Side-chain recognition in a minibinder for cyclic pyranopterin monophosphate synthase

This site on cyclic pyranopterin monophosphate synthase from Bdelloidea is a largely helical surface where nonpolar side chains lie among lysines, aspartates and an arginine. A binder must cover the former while accommodating charges that are costly to take out of water. Every structure and binding effect described here is predicted by computation rather than measured.

Target sequence: MFSLLTKFPSFVFNRFGYQFASSSSSSTFSHITPDGNITMVDIGEKKSTQRQAIVEATVKFPDSHTFQSYFNITTKKGDARLCSKLAGILAAKRTSDLIPLCHQLPLSHIDIEYEHKHEENEVLVRCICSTNYQTGVEMEAMVGATIAAVTIYDMCKALSKSIEIRNIRLVEKTGGKSSIHSK

Starting binder, 94 residues: SEEIEKEKEEFVEKALKLLVKIARSDMFDPEIAELMKELARNLAKNFKKEIKPIAEKWIKIFEKVKEEVKDSPLRVKAVETVIEALKKVKSEPN

This is the structural model for those sequences.
């Protein structure tokens, strides 16, 4: 019923191929099989889990005139979102080509969202990546958000040389051994 | 304003260049193909004025790209969608 009992401890949930020995030791959390504790044999390996990461980048326009020019040209029917989104998604798929210490991993989902802050003259670019795998996807989300933001910059640089990309940061990471939810 | 009209023309040209680059990308897949088609349709819907004077130039460019990717039915269909969208804008009355 309840598995109160592994003993200890240091490898209970990852590596609890307990032990032992005597067929009479039932109170020590020991479930002895002919093979010994086969369930503990490979506990040290990482398992595939559902993993998601969200990264946000801010594109800051120097004034409301420049921001409104961007907004009127590029978002009125979603056209600039599609260009920036395509560039960001392609870049996220190529993360292992761009970040030398990253290995290629399967992405089950990539999306890029946009939030326009008219009072701040900003657009927030949010890249969401998901996988079912043994490592997280925060670098893929980082690359996707960054390149989507750079693509907005490239499309708008004739409006102003003072457009800035700011605050590229991990907003959320779930799955794996730890989760991050920051604002 | 005059700034906005110039920016629309530059945006359209950059978007068409992006579509060429996407058609040639080794990361091309069905999801990218659908986004490419959606962008082409949106450009033709929203930027007819800006596309019409450059449509013949870009049709010729995309016909060349279609020949380059002829061994990929998925890419060919996406490029044909761009060509069709440009031809439709070119043929509309003012």
């Amino acid at each position: 019923m309840f598995s109160l009992l592994t003993k200890f401890p240091s490898f209970v949930f990852n590596r609890f191929g307990y032990q032992f020995a005597s067929s009479s030791s039932s109170s020590t959390f020991s479930h002895i099989t002919p093979d010994g504790n086969i369930t503990m044999v490979d506990i040290g390996e990482k398992k595939s889990t559902q993993r998601q990461a969200i990264v946000e980048a801010t594109v800051k326009f120097p004034d409301s005139h420049t921001f409104q020019s961007y907004f009127n040209i590029t978002t009125k029917k979603g056209d600039a979102r599609l260009c920036s989104k395509l560039a960001g998604i392609l870049a996220a798929k190529r993360t292992s080509d761009l970040i030398p210490l990253c290995h290629q991993l399967p992405l089950s989902h990539i999306d890029i969202e946009y939030e326009h802050k008219h009072e701040e003259n900003e657009v927030l670019v949010r890249c969401i990546c998901s996988t079912n795998y043994q490592t997280g996807v925060e670098m893929e989300a980082m690359v996707g958000a960054t390149i989507a933001a750079v693509t907005i910059y490239d499309m708008c640089k004739a409006l102003s040389k003072s457009i800035e990309i700011r605050n590229i940061r991990l907003v959320e990471k779930t799955g794996g051994k730890s989760s991050i939810h920051s604002k | 304003s005059e700034e906005i009209e110039k920016e629309k023309e530059e945006f359209v040209e950059k978007a068409l260049k992006l579509l060429v680059k996407i058609a040639r990308s080794d990361m091309f897949d069905p999801e990218i193909a659908e986004l490419m088609k959606e962008l082409a349709r949106n450009l033709a819907k929203n930027f007819k004025k800006e596309i019409k004077p450059i449509a013949e130039k870009w049709i010729k460019i995309f016909e060349k790209v279609k020949e380059e990717v002829k061994d990929s039915p998925l890419r060919v269909k996406a490029v044909e969608t761009v060509i069709e969208a440009l031809k439709k804008v070119k043929s509309e009355p003012n």

Each variant is made from, and compared with, the incumbent, the best design so far.

Variant 1. Leucine 18, which rests against target Cys83 from helix 1, changes to serine, and loop aspartate 29, salt-bridged to target Lys93, to phenylalanine. Grafting both onto the incumbent greatly loosens its predicted grip, and they are dropped. No reliable bound arrangement emerges, so the loss of nonpolar contact and charge pairing is only a plausible cause.

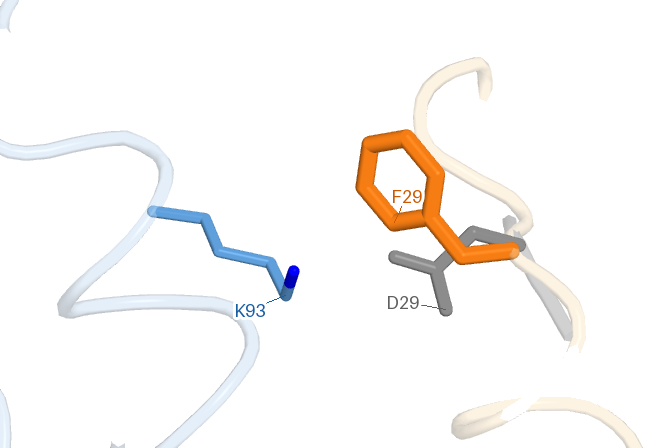
Aspartate 29 to phenylalanine, overlaid on the earlier pose, with the old side chain gray, the new one orange and target Lys93 blue. These views use one predicted model apiece and draw its polar contacts as dashes; some don't hold up in repeat predictions, and the text doesn't count them.

Variant 2. Loop aspartate 26, paired with target Arg94, changes to glutamate, and asparagine 42 in helix 2, which grazes target Lys77, Asp79 and Leu82, to tyrosine. The resulting complex is predicted to be less tight than the incumbent's. Tyr42 hydrogen-bonds to the target backbone at Lys76 and Ala80 and lies against Gly78, Asp79, Ala80 and Leu82, but Glu26 finds no lasting partner. The lost salt bridge may outweigh these gains, though neither mutation is tested alone.

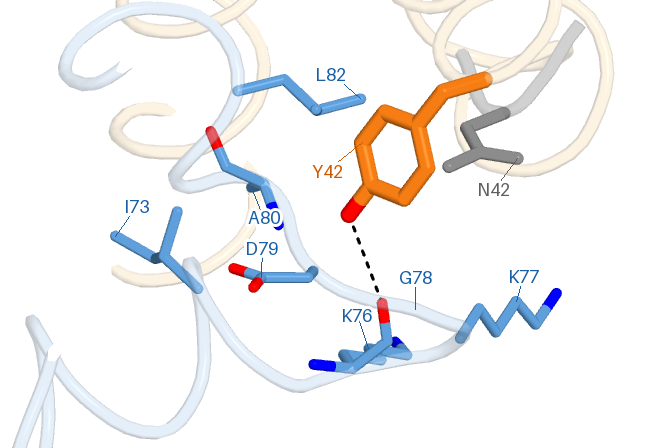
Asparagine 42 to tyrosine, with target Lys76, Gly78, Asp79, Ala80 and Leu82.

Variant 3. Aspartate 29, the partner of target Lys93, changes to serine. Where this mutation is made, computed affinity slips, and the incumbent stays. Ser29 still hydrogen-bonds to Lys93, but a neutral hydroxyl probably compensates the lysine's charge less well than a carboxylate.

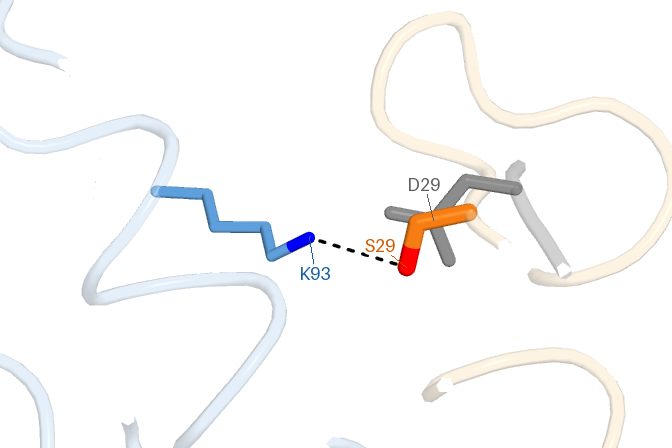
Aspartate 29 to serine, with target Lys93.

Variant 4. The binder's own lysine 77, in helix 4 and without persistent target contact, changes to glutamate. The swap is expected to leave a roughly equal binder and is not retained. Glu77 is likewise unengaged, which probably explains why reversing the charge matters so little.

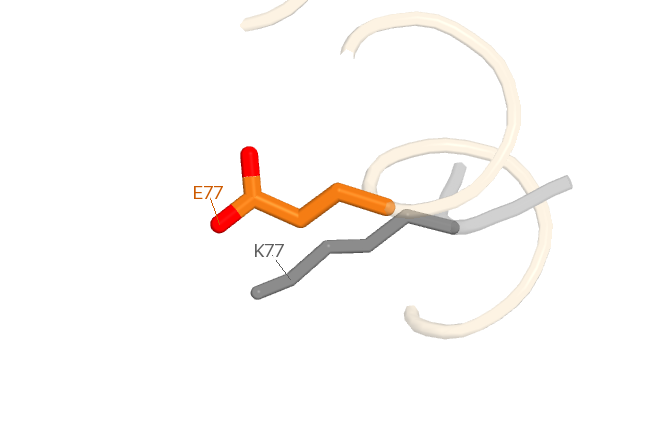
Binder lysine 77 to glutamate, with no target residue near enough to draw.

Variant 5. Aspartate 26, salt-bridged to target Arg94, changes to tryptophan. Grafting this onto the incumbent loosens its modelled grip, so it is set aside. The bound geometry is uncertain, but a bulky neutral ring may be a poor exchange for an ion pair beside this charged patch.

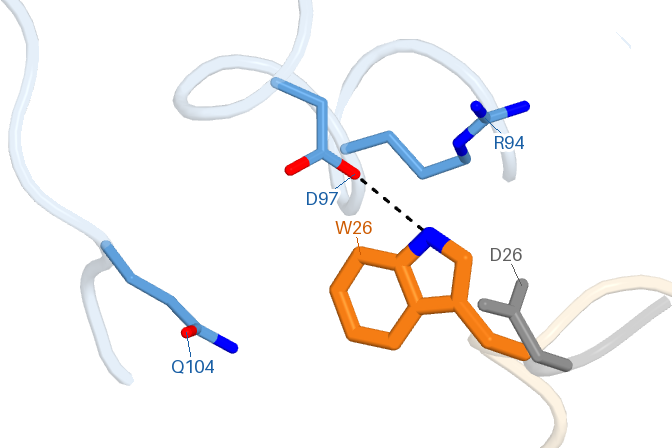
Aspartate 26 to tryptophan, with target Arg94, Asp97 and Gln104.

Variant 6. Isoleucine 22 in helix 1, in contact with target Leu86, changes to alanine. The complex is predicted to hold far more tightly, and this variant becomes the incumbent. Ala22 still touches Leu86, binder Leu18 now reaches it too, and binder Glu31 gains a salt bridge to target Lys93. The smaller, helix-favoring residue may relieve crowding and let its neighbors settle against the target.

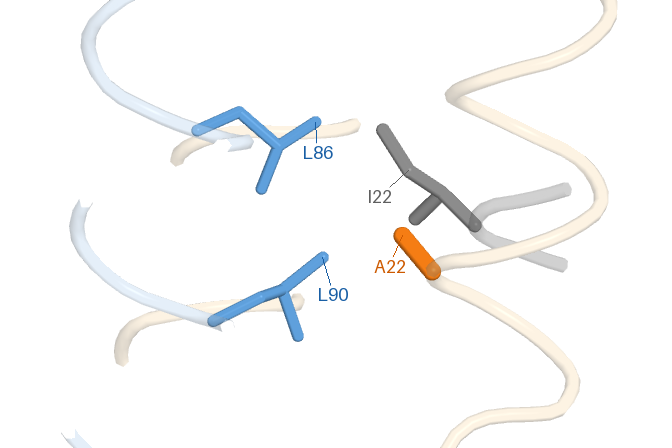
Isoleucine 22 to alanine, with target Leu86 and Leu90.

Variant 7. Glutamate 7 in helix 1, lying against target Leu159, changes to phenylalanine, and aspartate 26, now only brushing target Arg94, to arginine. With both in place, predicted affinity climbs, and they join Ala22 in the incumbent. Phe7 nestles among target Ile73, Thr74, Cys156, Ala158 and Leu159, while Arg26 pairs with target Asp97. A ring should suit those mostly nonpolar surroundings better than a carboxylate, but the gain could come from either mutation or both.

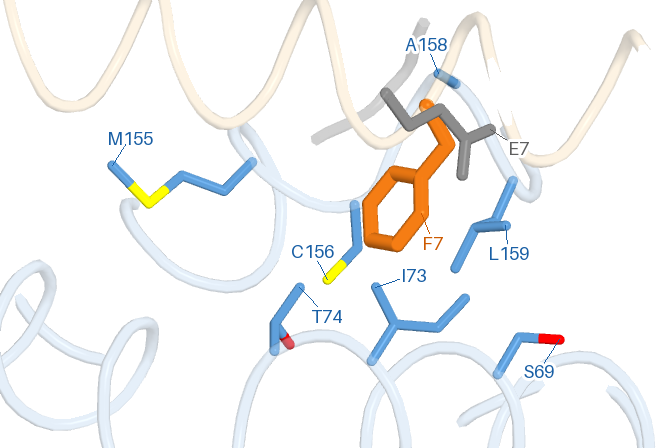
Glutamate 7 to phenylalanine, with target Ile73, Thr74, Cys156, Ala158 and Leu159.

Variant 8. Binder lysine 77, still without a regular target partner, changes to glutamate in the new incumbent. Swapping it in leaves predicted binding about the same, and lysine stays. Glu77 again makes no lasting contact, consistent with a position outside the interface.

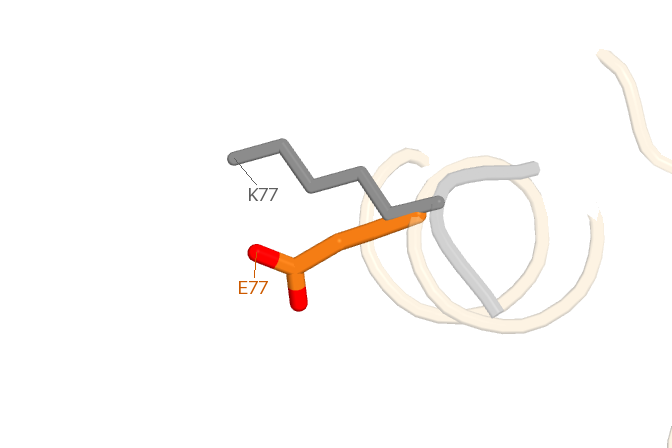
Binder lysine 77 to glutamate, with no target residue in drawing range.

Variant 9. Aspartate 29 changes to tyrosine and glutamate 31, in helix 2, to tryptophan; both acids form salt bridges with target Lys93. Grafting on the pair sharply loosens the computed grip, and neither is kept. Tyr29 leans on Lys93, and Trp31 on target Ile89 and Ile110. Binder Met27 gains a backbone hydrogen bond to Lys93 but leaves target Arg94. These new contacts apparently cannot repay stripping the lysine of its acidic partners.

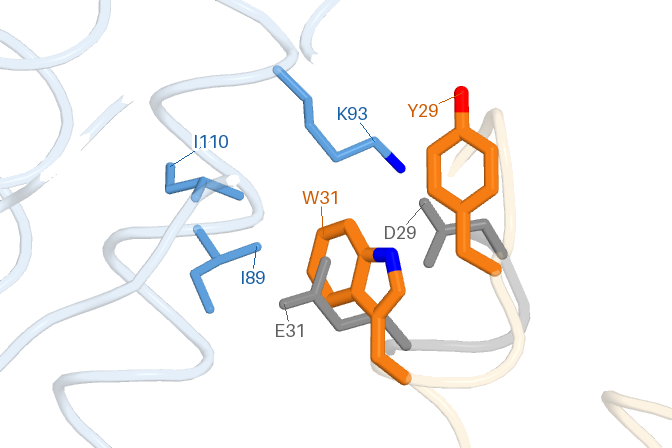
Glutamate 31 to tryptophan and aspartate 29 to tyrosine, with target Ile89, Lys93 and Ile110.

Variant 10. In helix 1, lysine 14 changes to aspartate and leucine 18 to serine. Lys14 engages target Asp154 by salt bridge and backbone hydrogen bond, touches Met155 and lies near the like-charged Lys157; Leu18 covers target Cys83, Leu86 and Ala87. Where both are replaced, the complex is predicted to be less tight, and the incumbent stands. Asp14 pairs with Lys157 but sits near the negative Asp154, Ser18 merely grazes Leu86, and binder Asn42 loses its hydrogen bond to the target Lys77 backbone. Lost packing and charge repulsion may both contribute.

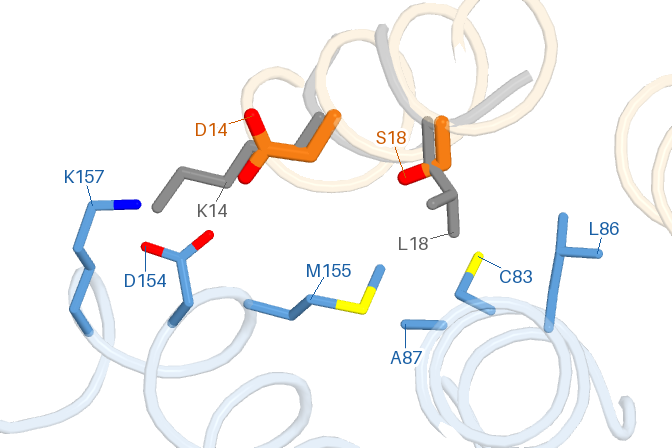
Lysine 14 to aspartate and leucine 18 to serine, with target Cys83, Leu86, Ala87, Asp154 and Lys157.

Variant 11. Lysine 8 in helix 1, resting on target Ile73, changes to tryptophan. Where this is done, modelled affinity slips, so lysine remains. Trp8 touches target Ile73 and Lys77, and binder Glu50 pairs with that lysine. However, binder Ile4 leaves Ile73, binder Leu39 leaves target Leu82, and Asn42 loses its bond to the target backbone, suggesting that the large ring displaces existing contacts.

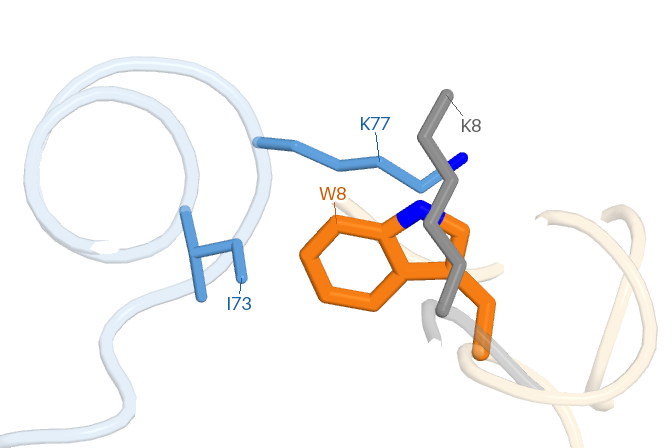
Lysine 8 to tryptophan, with target Ile73 and Lys77.

Variant 12. Lysine 8, against target Ile73, changes to leucine, and glutamate 31, paired with target Lys93, to tyrosine. Swapping in both is expected to give a comparable binder, and neither is adopted. Leu8 meets target Lys77, as do binder Phe47 and Glu50, while Tyr31 touches target Ile89 and hydrogen-bonds to Asp111. These gains may balance contacts surrendered at Ile73 and Lys93, with binder Asp29 still available to the latter.

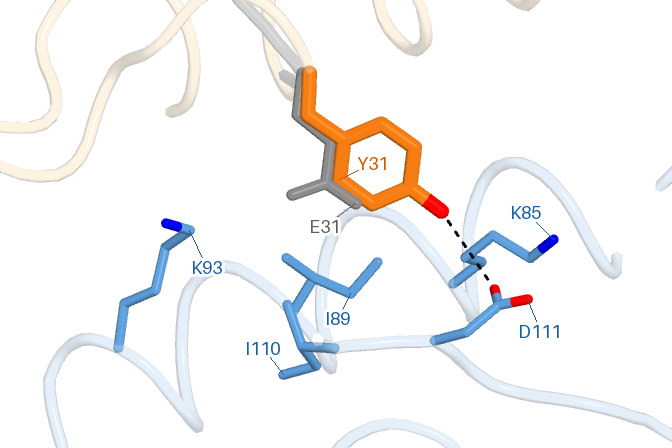
Glutamate 31 to tyrosine, with target Lys85, Ile89, Lys93, Ile110 and Asp111.

Variant 13. Lysine 14, engaged with target Asp154 and Met155, changes to asparagine, and glutamate 31, paired with target Lys93, to histidine. Grafting these on leaves the predicted grip essentially unchanged, and the incumbent stays. Asn14 only skims its former partners, His31 lies against target Ile89 and Ile110, and Asn42 again loses its bond to the target backbone. The lost salt bridges may be worth little, or be offset by new packing and relief of repulsion from target Lys157.

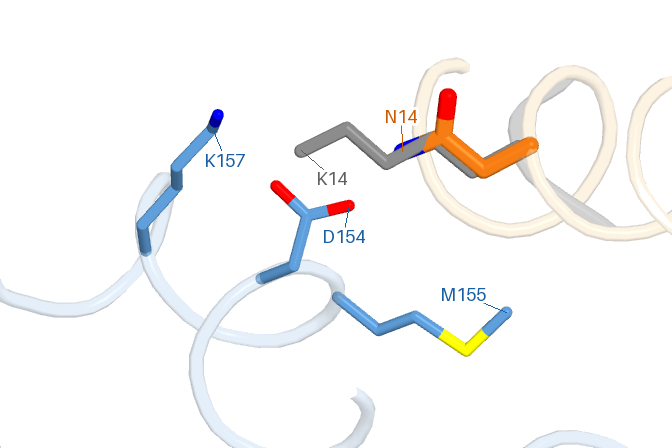
Lysine 14 to asparagine, with target Asp154, Met155 and Lys157.

Variant 14. Leucine 19 in helix 1 changes to methionine and leucine 43 in helix 2 to glutamate; they lightly touch target Leu86 and Asp79, respectively. The complex is computed to be about as tight as the incumbent's, and neither is carried forward. Met19 has no stable target contact, Glu43 lies near the like-charged Asp79, and binder Ile32 gains contact with target Ile89. Both mutated positions seem peripheral, so water may screen the repulsion.

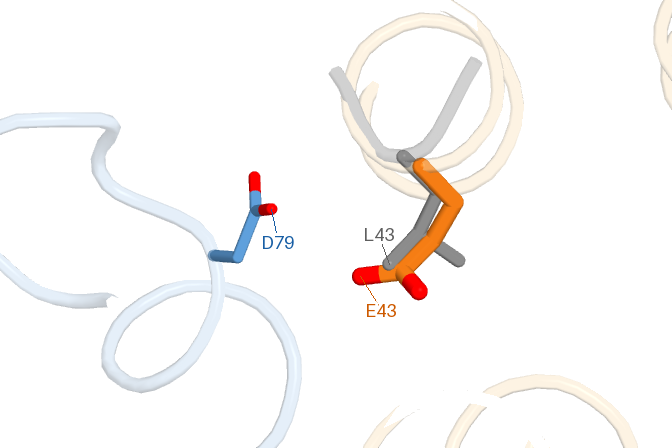
Leucine 43 to glutamate, with target Asp79.

Variant 15. Lysine 90 in helix 4, with no sustained target contact, changes to leucine. The swap is predicted to leave a similarly good binder and is not kept. The new leucine also stays unengaged, so it presumably has little means of affecting recognition.

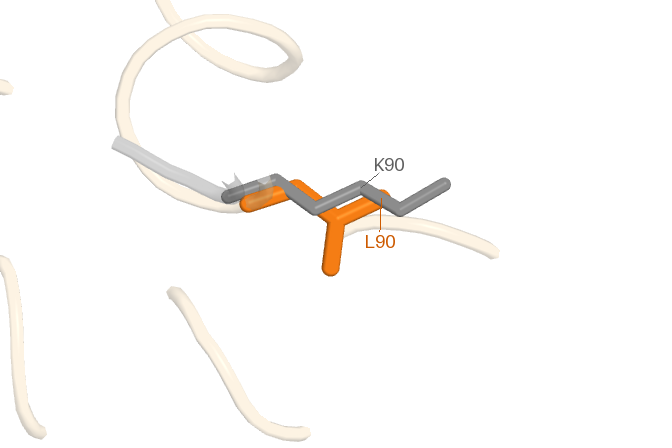
Binder lysine 90 to leucine, with no target residue close enough to show.

The best design overall is variant 7, predicted to bind far better than the start. It combines isoleucine 22 to alanine, glutamate 7 to phenylalanine and aspartate 26 to arginine.

Final sequence: SEEIEKFKEEFVEKALKLLVKAARSRMFDPEIAELMKELARNLAKNFKKEIKPIAEKWIKIFEKVKEEVKDSPLRVKAVETVIEALKKVKSEPN

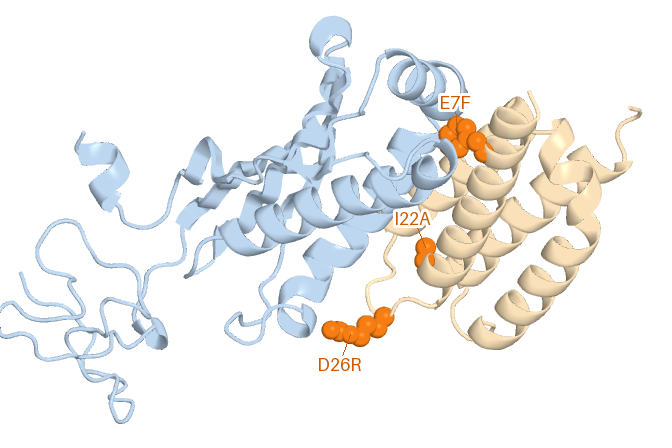
The whole final complex, with the target pale blue, the binder pale orange and side chains that differ from the start as orange spheres.

The predictions favor a closely fitted nonpolar center. Binder Phe11, Leu18, Ile32, Leu35 and Leu39 cover the target helix around Cys83 and Leu86, and a small side chain at position 22 gives the clearest single gain. On the flanks, they favor an acid at binder position 29 for target Lys93, together with an aromatic ring at 7 near target Ile73 and Leu159 and an arginine at 26 for target Asp97, the last two supported only as a pair.

Binder positions 14 and 31 accept some neutral replacements in the combinations tried, and 19, 43, 77 and 90 tolerate the mutations tested without gain. The predictions advise against tryptophan at 8 or 26, against removing the charge at 29 and, on evidence from paired mutations alone, against serine at 18.